Mutational analysis of a minibinder against a SpoIIAA-like protein

The target was a SpoIIAA-like protein from Alphaproteobacteria.

Target sequence: MALHYFIDSKRRLVSVTAEGAITRADVDAYLEAVVGARALEYRKLFDWRAGTPAMDFPELMSVIATVKNYHDRPHGALAVVVSEQQRQSEKLARVLGVLLSVRRPMRVFSSVMTASRWLEGNSTSVC

Starting minibinder sequence: SDELEKLQEKLDRLEERLYRLVDRIQKNGGFDKKAEKRIMRVLDKMDDVREKIQKAEEREEEKQRKKKK

Predicted structure:
């Protein structure tokens, strides 16, 4: 499984680390876990630095359609951590676009420390 | 700010366009190469707008730090 996640109910934070080829099955399992834990509104820290998008166009469309079903639910702020090399990737830009199809604060970072700091300022309880 | 509001409105319009394009492809039962290219461009443009929003927010945060001179 290329997505490793931890749902922390005390901090209301979902931490996700990507490792290797990220498939449609990985995304489905992640979404099922977050929805099942009622953590859609938690803040999210995605560390994508070791991940590679591995979905073709039909799979990407299917993910967008699934995300659309949750579009009207409240979603917590999302911080995405990427490497400098990934910032130039068209495939990653399109994944980021998919993540933006849900209304929520979202920023891209190069380090976990700055991402975590920003998320602390965007607590779901601070709104 | 007025800049952030306009950028957010643009992102909202891109999101609506994205969903309409995805619905169209699904109703056609297959892939339309023109619609696929349009979806990819919409996704790219959404990320471009996100970056502008992030930079505008960072400028606002810098202004607040400068309140102390």
């Amino acid at each position: 499984m290329a997505l490793h996640y931890f749902i922390d109910s005390k901090r209301r934070l979902v931490s996700v680390t990507a490792e290797g080829a990220i498939t449609r099955a990985d995304v489905d399992a992640y979404l099922e876990a977050v929805v099942g834990a009622r953590a859609l509104e938690y803040r999210k820290l995605f560390d994508w630095r070791a991940g590679t998008p591995a979905m073709d166009f039909p799979e990407l469309m299917s993910v967008i359609a699934t995300v659309k079903n949750y579009h009207d639910r409240p979603h917590g702020a999302l911080a995405v951590v990427v490497s400098e090399q990934q910032r130039q990737s068209e495939k990653l830009a399109r994944v980021l676009g998919v993540l933006l199809s849900v209304r929520r604060p979202m920023r891209v970072f190069s380090s976990v420390m700055t991402a975590s700091r920003w998320l602390e300022g965007n607590s779901t309880s601070v709104c | 700010s007025d800049e952030l509001e306009k950028l957010q409105e643009k992102l909202d319009r891109l999101e609506e366009r994205l969903y309409r394009l995805v619905d169209r492809i699904q109703k056609n039962g297959g892939f339309d190469k023109k619609a696929e290219k349009r979806i990819m461009r919409v996704l790219d443009k959404m990320d471009d707008v996100r970056e502008k929003i992030q930079k505008a927010e960072e400028r606002e945060e810098e202004k607040q730090r400068k309140k102390k001179k």

All structures and effects on binding described here were inferred by computation, and none was measured.

The first variant carried Ile39Val in the binder's second helix, where the isoleucine lay against target Phe57 and Met61. The mutation was predicted to be neutral, and the starting design remained the parent sequence. Valine reached both residues, suggesting that a smaller branched side chain sufficed for this hydrophobic patch. Elsewhere, binder Glu15 lost its salt bridge to target Arg103.

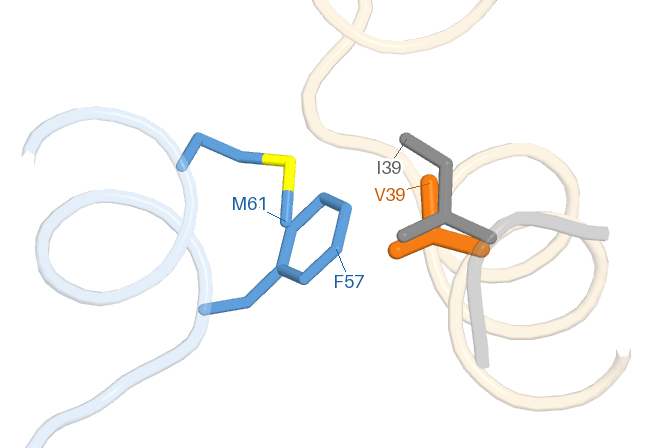
Ile39Val beside target Phe57 and Met61, with the old side chain in gray, the new one in orange and target residues in blue. Throughout, dashed lines are the polar contacts of just the one model drawn; the text follows the consensus of the predictions, so the two can differ.

Leu43Met + Asp47Phe + Arg50Met altered the middle of the second helix. Leu43 had touched target Arg94, Gly97 and Val98, Asp47 target Ala93 and Leu96, and Arg50 target Leu100 and Val108. The variant ranked lower than the parent sequence. Met50 kept the arginine's partners, but Met43 no longer reached Val98 and Phe47 no longer reached Ala93. Added hydrophobicity apparently did not make up for a poorer fit, although the individual effects could not be separated.

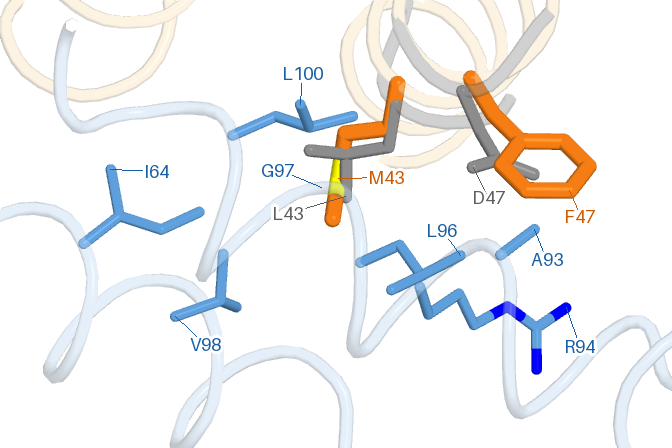
Leu43Met and Asp47Phe near target Ala93, Arg94, Leu96, Gly97 and Val98.

Leu43Val + Arg50Lys + Gln54Tyr changed two of the same positions along with Gln54, which rested on target Arg107 and hydrogen-bonded to the backbone of target Val108. This was a far poorer predicted binder, and it could not be placed reliably on the target. A shorter reach at position 43 or loss of the glutamine's hydrogen bond may have contributed.

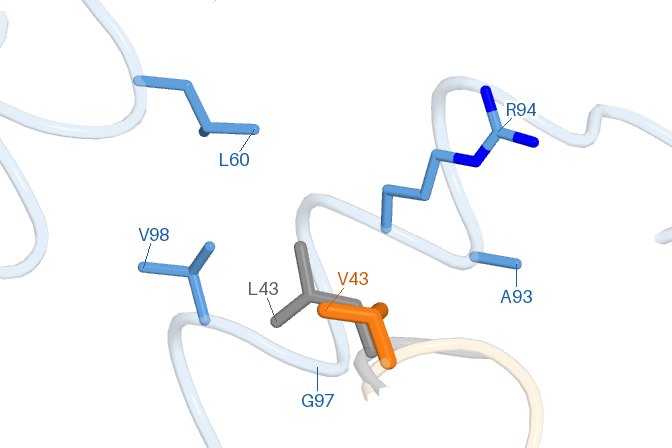
Leu43Val overlaid on the parent pose, near target Arg94, Gly97 and Val98.

Phe31Ile + Gln54Phe + Glu57Tyr also replaced Gln54, together with Phe31, a loop residue contacting target Phe57 and Pro58, and Glu57, which formed a salt bridge with target Arg107. The variant was much less likely to bind, by the model, and yielded no dependable complex. The aromatic replacements removed an amide and a negative charge beside the target arginine, a plausible but unconfirmed cause.

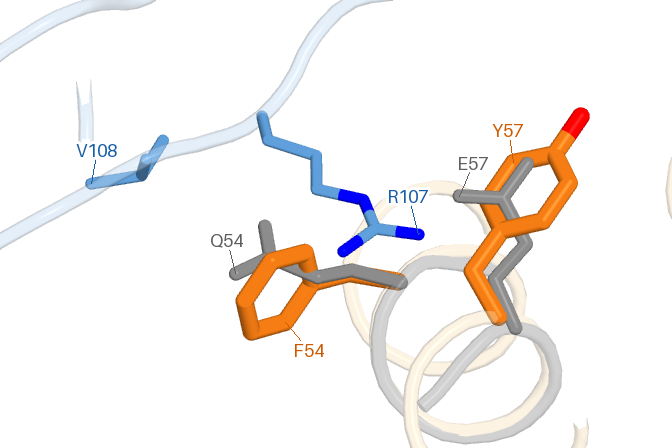
Glu57Tyr and Gln54Phe overlaid on the parent pose, beside target Arg107 and Val108.

Phe31Leu changed only the loop residue facing target Phe57 and Pro58. It ranked about level with the parent sequence and was not retained. Leucine kept the contact with Pro58 but not with Phe57, and the salt bridge from binder Glu15 to target Arg103 was lost. Contact between the two aromatic rings therefore seemed dispensable in this background.

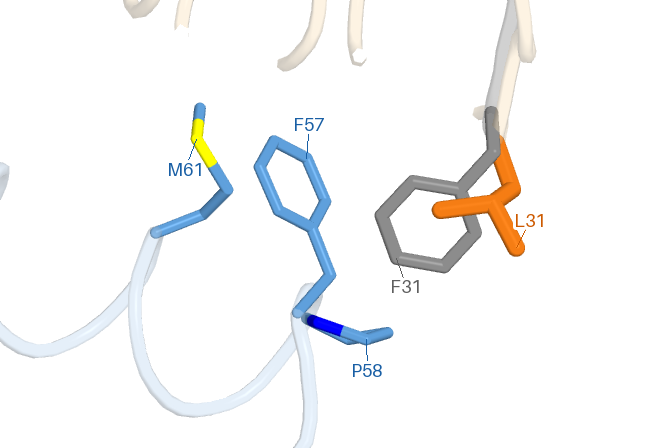
Phe31Leu beside target Phe57, Pro58 and Met61.

Arg50His replaced the second-helix arginine that lay against target Leu100 and Val108. The modelled interaction became stronger, and this variant became the parent sequence. Histidine kept Leu100, touched target Met106 in place of Val108, and hydrogen-bonded to the Met106 backbone. Binder Asp47 also gained a salt bridge to target Arg87, while binder Glu57 kept its charge pairing with target Arg107 but lost its packing there. A compact ring that could both pack and bond to the target strand probably suited this site, a combination not seen with arginine or methionine.

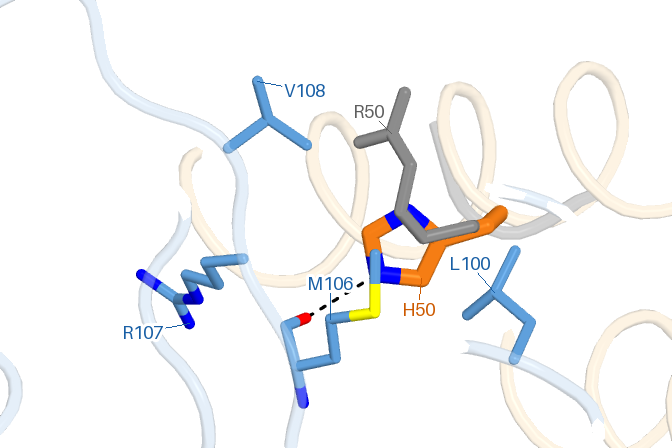
Arg50His with target Leu100, Met106, Arg107 and Val108.

On the His50 background, Leu18Met + Glu36Tyr + Leu43Glu altered both helices. Leu18, in the first, had contacted target Ile64, while in the second Glu36 had touched target Phe57 and Leu43 the surface around target Gly97. The combination was predicted to be strongly deleterious, leaving the binding geometry uncertain. Placing a carboxylate in the leucine's largely nonpolar site was a likely cost, though the other mutations may have added to it.

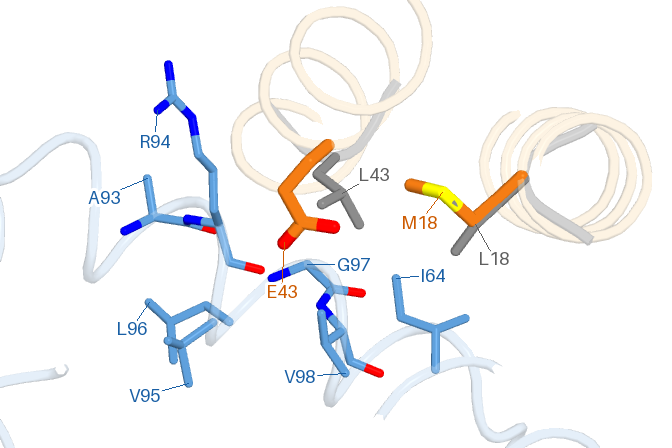
Leu43Glu and Leu18Met overlaid on the parent pose, near target Ile64, Arg94, Gly97 and Val98.

Gln26Ser + Glu36Asp + Leu43Ala shortened three side chains. Gln26, in the first helix, had only grazed target Ala65, whereas Glu36 and Leu43 made the contacts just described. The variant ranked far lower, with no trustworthy arrangement of the two chains. The shorter residues may have left too little packing around target Phe57 and Gly97.

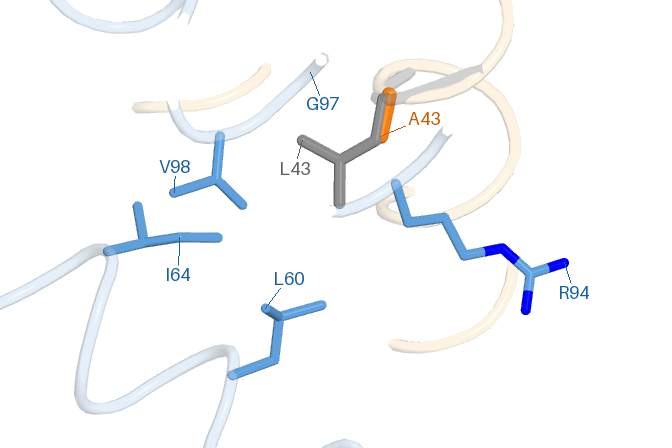
Leu43Ala overlaid on the parent pose, near target Leu60, Ile64, Arg94, Gly97 and Val98.

Glu36Asp alone removed one methylene group from the side chain resting on target Phe57. The modelled interaction became much weaker, and no reliable binding mode emerged. Because the charge was unchanged, the glutamate's reach or its greater helix propensity probably mattered, although the parent contacts did not explain so large an effect. This mutation could have been enough to account for the preceding result.

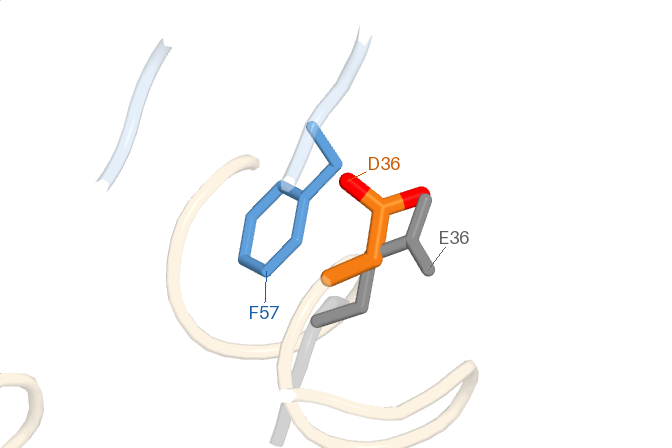
Glu36Asp overlaid on the parent pose, beside target Phe57.

Leu43Glu + Asp44Arg + Glu57Arg put a charge opposite target Gly97 and reversed two others. Asp44 had formed a salt bridge with target Arg94, and Glu57 with target Arg107. By the model, this variant was far less likely to bind, and its contacts could not be assigned with confidence. Repulsion from both target arginines may have compounded the loss of the leucine.

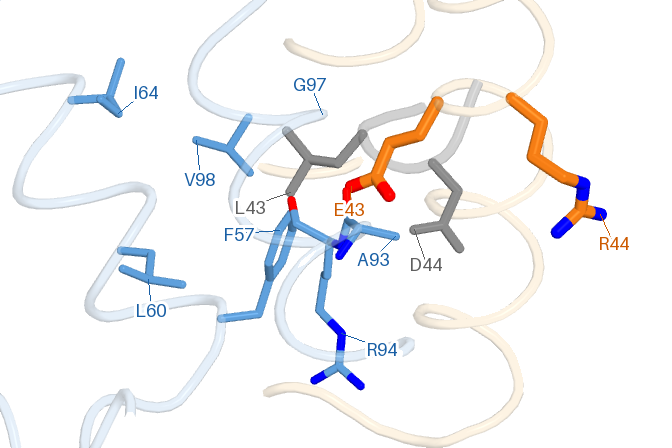
Leu43Glu and Asp44Arg near target Phe57, Ala93, Arg94, Gly97 and Val98.

Glu36Asp + Met40Thr + Glu57Asn spanned the second helix. Glu36 and Met40 had shared target Phe57, Met40 had also touched target Arg94, and Glu57 had paired with target Arg107. The result was a much poorer predicted binder without a well-defined interface. Since Glu36Asp had been strongly deleterious alone, little could be inferred about its companions.

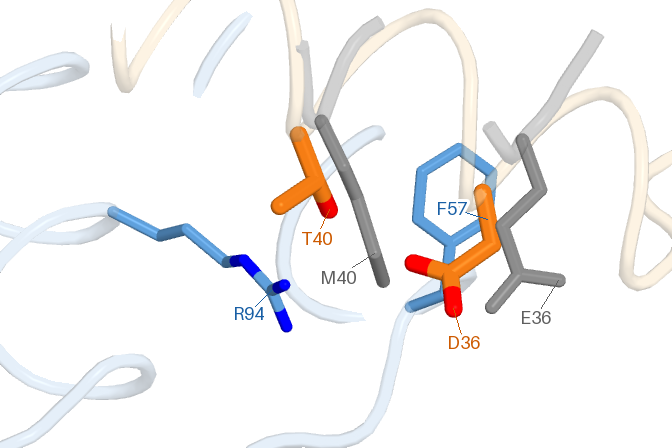
Met40Thr and Glu36Asp overlaid on the parent pose, with target Phe57 and Arg94.

Asp23Pro + Leu43Met + Asp47Trp replaced the leucine facing target Gly97 and two aspartates. Asp23, in the first helix, had paired with target Lys68, and Asp47 had paired with target Arg87 while touching target Ala93 and Leu96. The variant ranked lower. Both salt bridges disappeared, and Pro23 made no persistent contact. On the target, Met43 exchanged Val98 for Met61, and Trp47 reached Ala93, Leu96 and Val108. Target Ser101 lost a hydrogen bond from binder Tyr19 and its contact with binder Met46. These losses, perhaps with helix strain from the proline, seemed to outweigh the new packing.

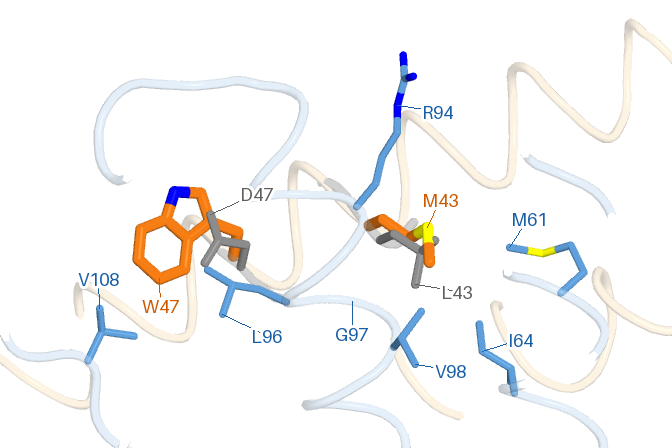
Leu43Met and Asp47Trp near target Met61, Arg94, Leu96, Gly97 and Val108.

Tyr19Phe + Leu43Glu + Glu61Asp again changed the leucine opposite target Gly97. Tyr19, in the first helix, had nestled among target Ile64, Lys68, His71 and Ser101 and hydrogen-bonded to the serine, while Glu61 had formed a salt bridge with target Arg107. The set was predicted to be severely deleterious and gave no credible placement on the target. Every variant containing Leu43Glu had fared similarly, so the missing tyrosine hydroxyl and the shorter acid could not be judged separately.

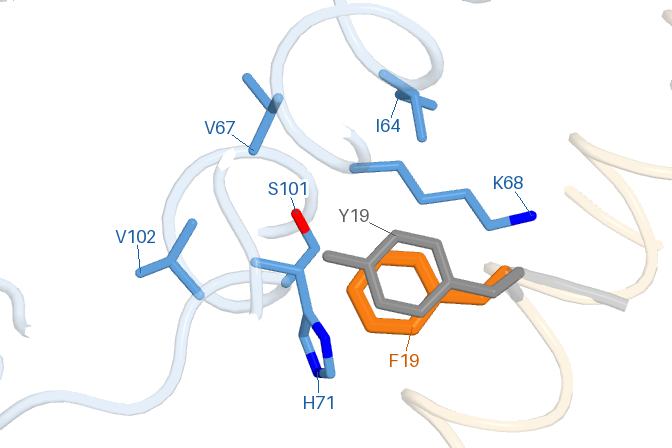
Tyr19Phe overlaid on the parent pose, among target Ile64, Lys68, His71 and Ser101.

Glu15Val + Ile25Val + Ile39Val introduced three valines. In the first helix, Glu15 had touched target Ser101 and paired with target Arg103, and Ile25 had lacked a consistent target contact. Ile39 had rested on target Phe57 and Met61. The variant was a better predicted binder, and all three mutations joined His50 in the parent sequence.

Val15 kept Ser101 without the salt bridge, Val25 reached Phe57, and Val39 kept both partners. Binder Gln8, Val22 and Gln26 gained contacts with target Arg103, Ala65 and Met61, respectively. Meanwhile, binder Tyr19 lost a hydrogen bond to target Ser101, Leu43 its contact with target Val98, and Asp44 its salt bridge to target Arg94. These scattered changes suggested that the helices had settled differently against the target. Ile39Val had been neutral alone, which pointed to the other mutations or to the combination.

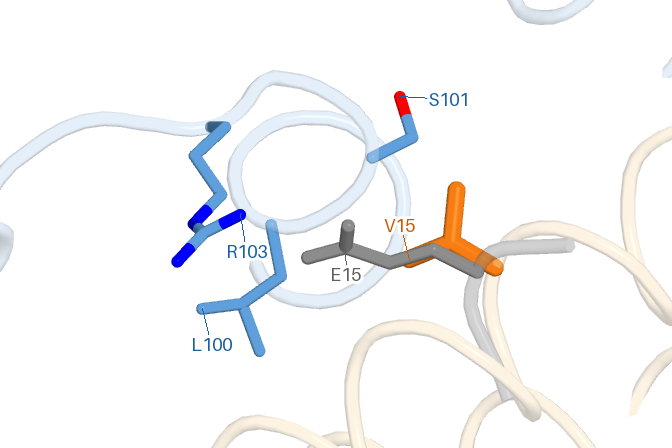
Glu15Val beside target Leu100, Ser101 and Arg103.

Asp47Ala truncated a second-helix residue that now only brushed target Leu96 and Leu100. The modelled interaction was essentially unchanged, and the parent sequence kept its aspartate. Alanine touched target Ala93, and a salt bridge present in the parent between binder Glu36 and target Arg94 was lost. The carboxylate at position 47 appeared to contribute little in this background.

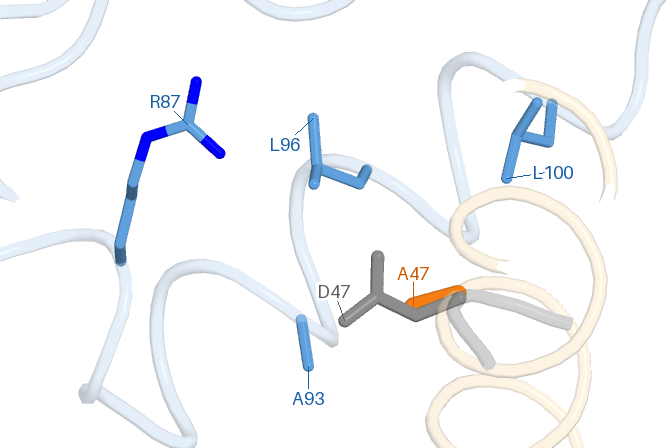
Asp47Ala with target Arg87, Ala93, Leu96 and Leu100.

Gln26Ile + Phe31Tyr + Asp32Thr altered the end of the first helix and the adjoining loop. Gln26 had contacted target Met61, Phe31 had covered target Phe57, Pro58 and Met61, and Asp32 had made only glancing contact with Phe57. The combination was predicted to be beneficial and was carried forward. Each new residue kept its predecessor's partners, while binder Val25 gained target Met61 and binder Val22 lost target Ala65. A more hydrophobic setting for Met61 may have helped, but the contacts changed little and no single mutation could be credited.

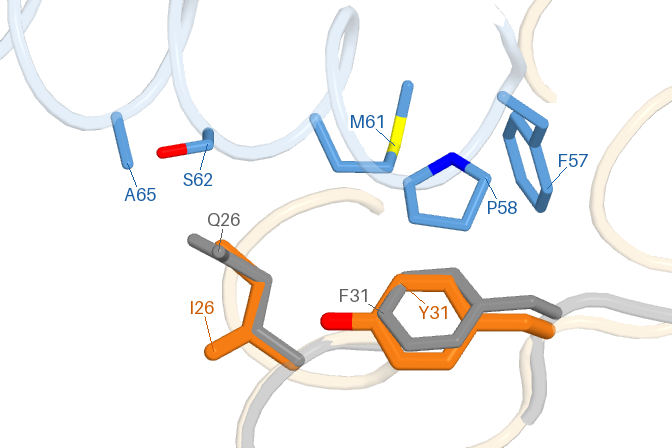
Phe31Tyr and Gln26Ile near target Phe57, Pro58, Met61 and Ala65.

The best design overall carried Glu15Val + Ile25Val + Gln26Ile + Phe31Tyr + Asp32Thr + Ile39Val + Arg50His. It ranked far higher than the starting design, and its interface was predicted with confidence.

Final sequence: SDELEKLQEKLDRLVERLYRLVDRVIKNGGYTKKAEKRVMRVLDKMDDVHEKIQKAEEREEEKQRKKKK

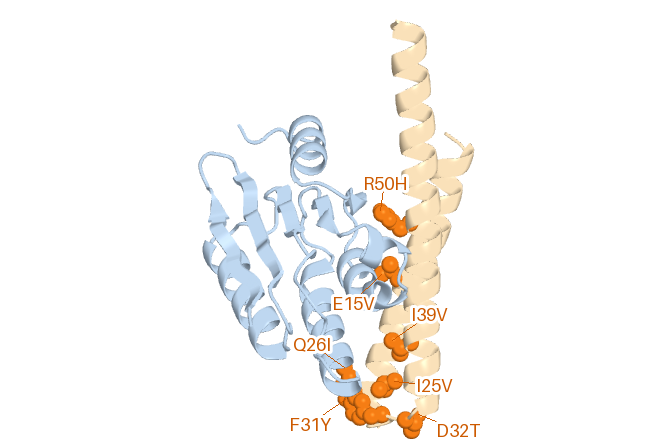
The final complex, with the target in pale blue, the binder in pale orange and side chains that differ from the start as orange spheres.

Taken together, the predictions favored a binder that covered target Phe57, Pro58, Met61 and Ile64 with largely nonpolar side chains. These came from aliphatic residues at binder positions 18, 22, 25, 26 and 39 and from tyrosine at 31, where leucine had also been tolerated. Binder Leu43 and Met46 extended the packing to target Gly97 and Leu100. Histidine was favored at position 50, where it bonded to the backbone of target Met106, and binder Tyr19 and Gln54 likewise bonded to the backbones of target Ser101 and Val108. Acidic residues at binder positions 12, 23, 36, 57 and 61 complemented target Arg103, Lys68, Arg94 and Arg107, whereas the acids at 15 and 47 appeared dispensable.

The clearest single change to avoid was shortening binder Glu36 to aspartate. The predictions also disfavored every variant that replaced Leu43 or Glu57, put an aromatic residue at 47 or 54, or introduced proline at 23 or arginine at 44, although those mutations were examined only in combination.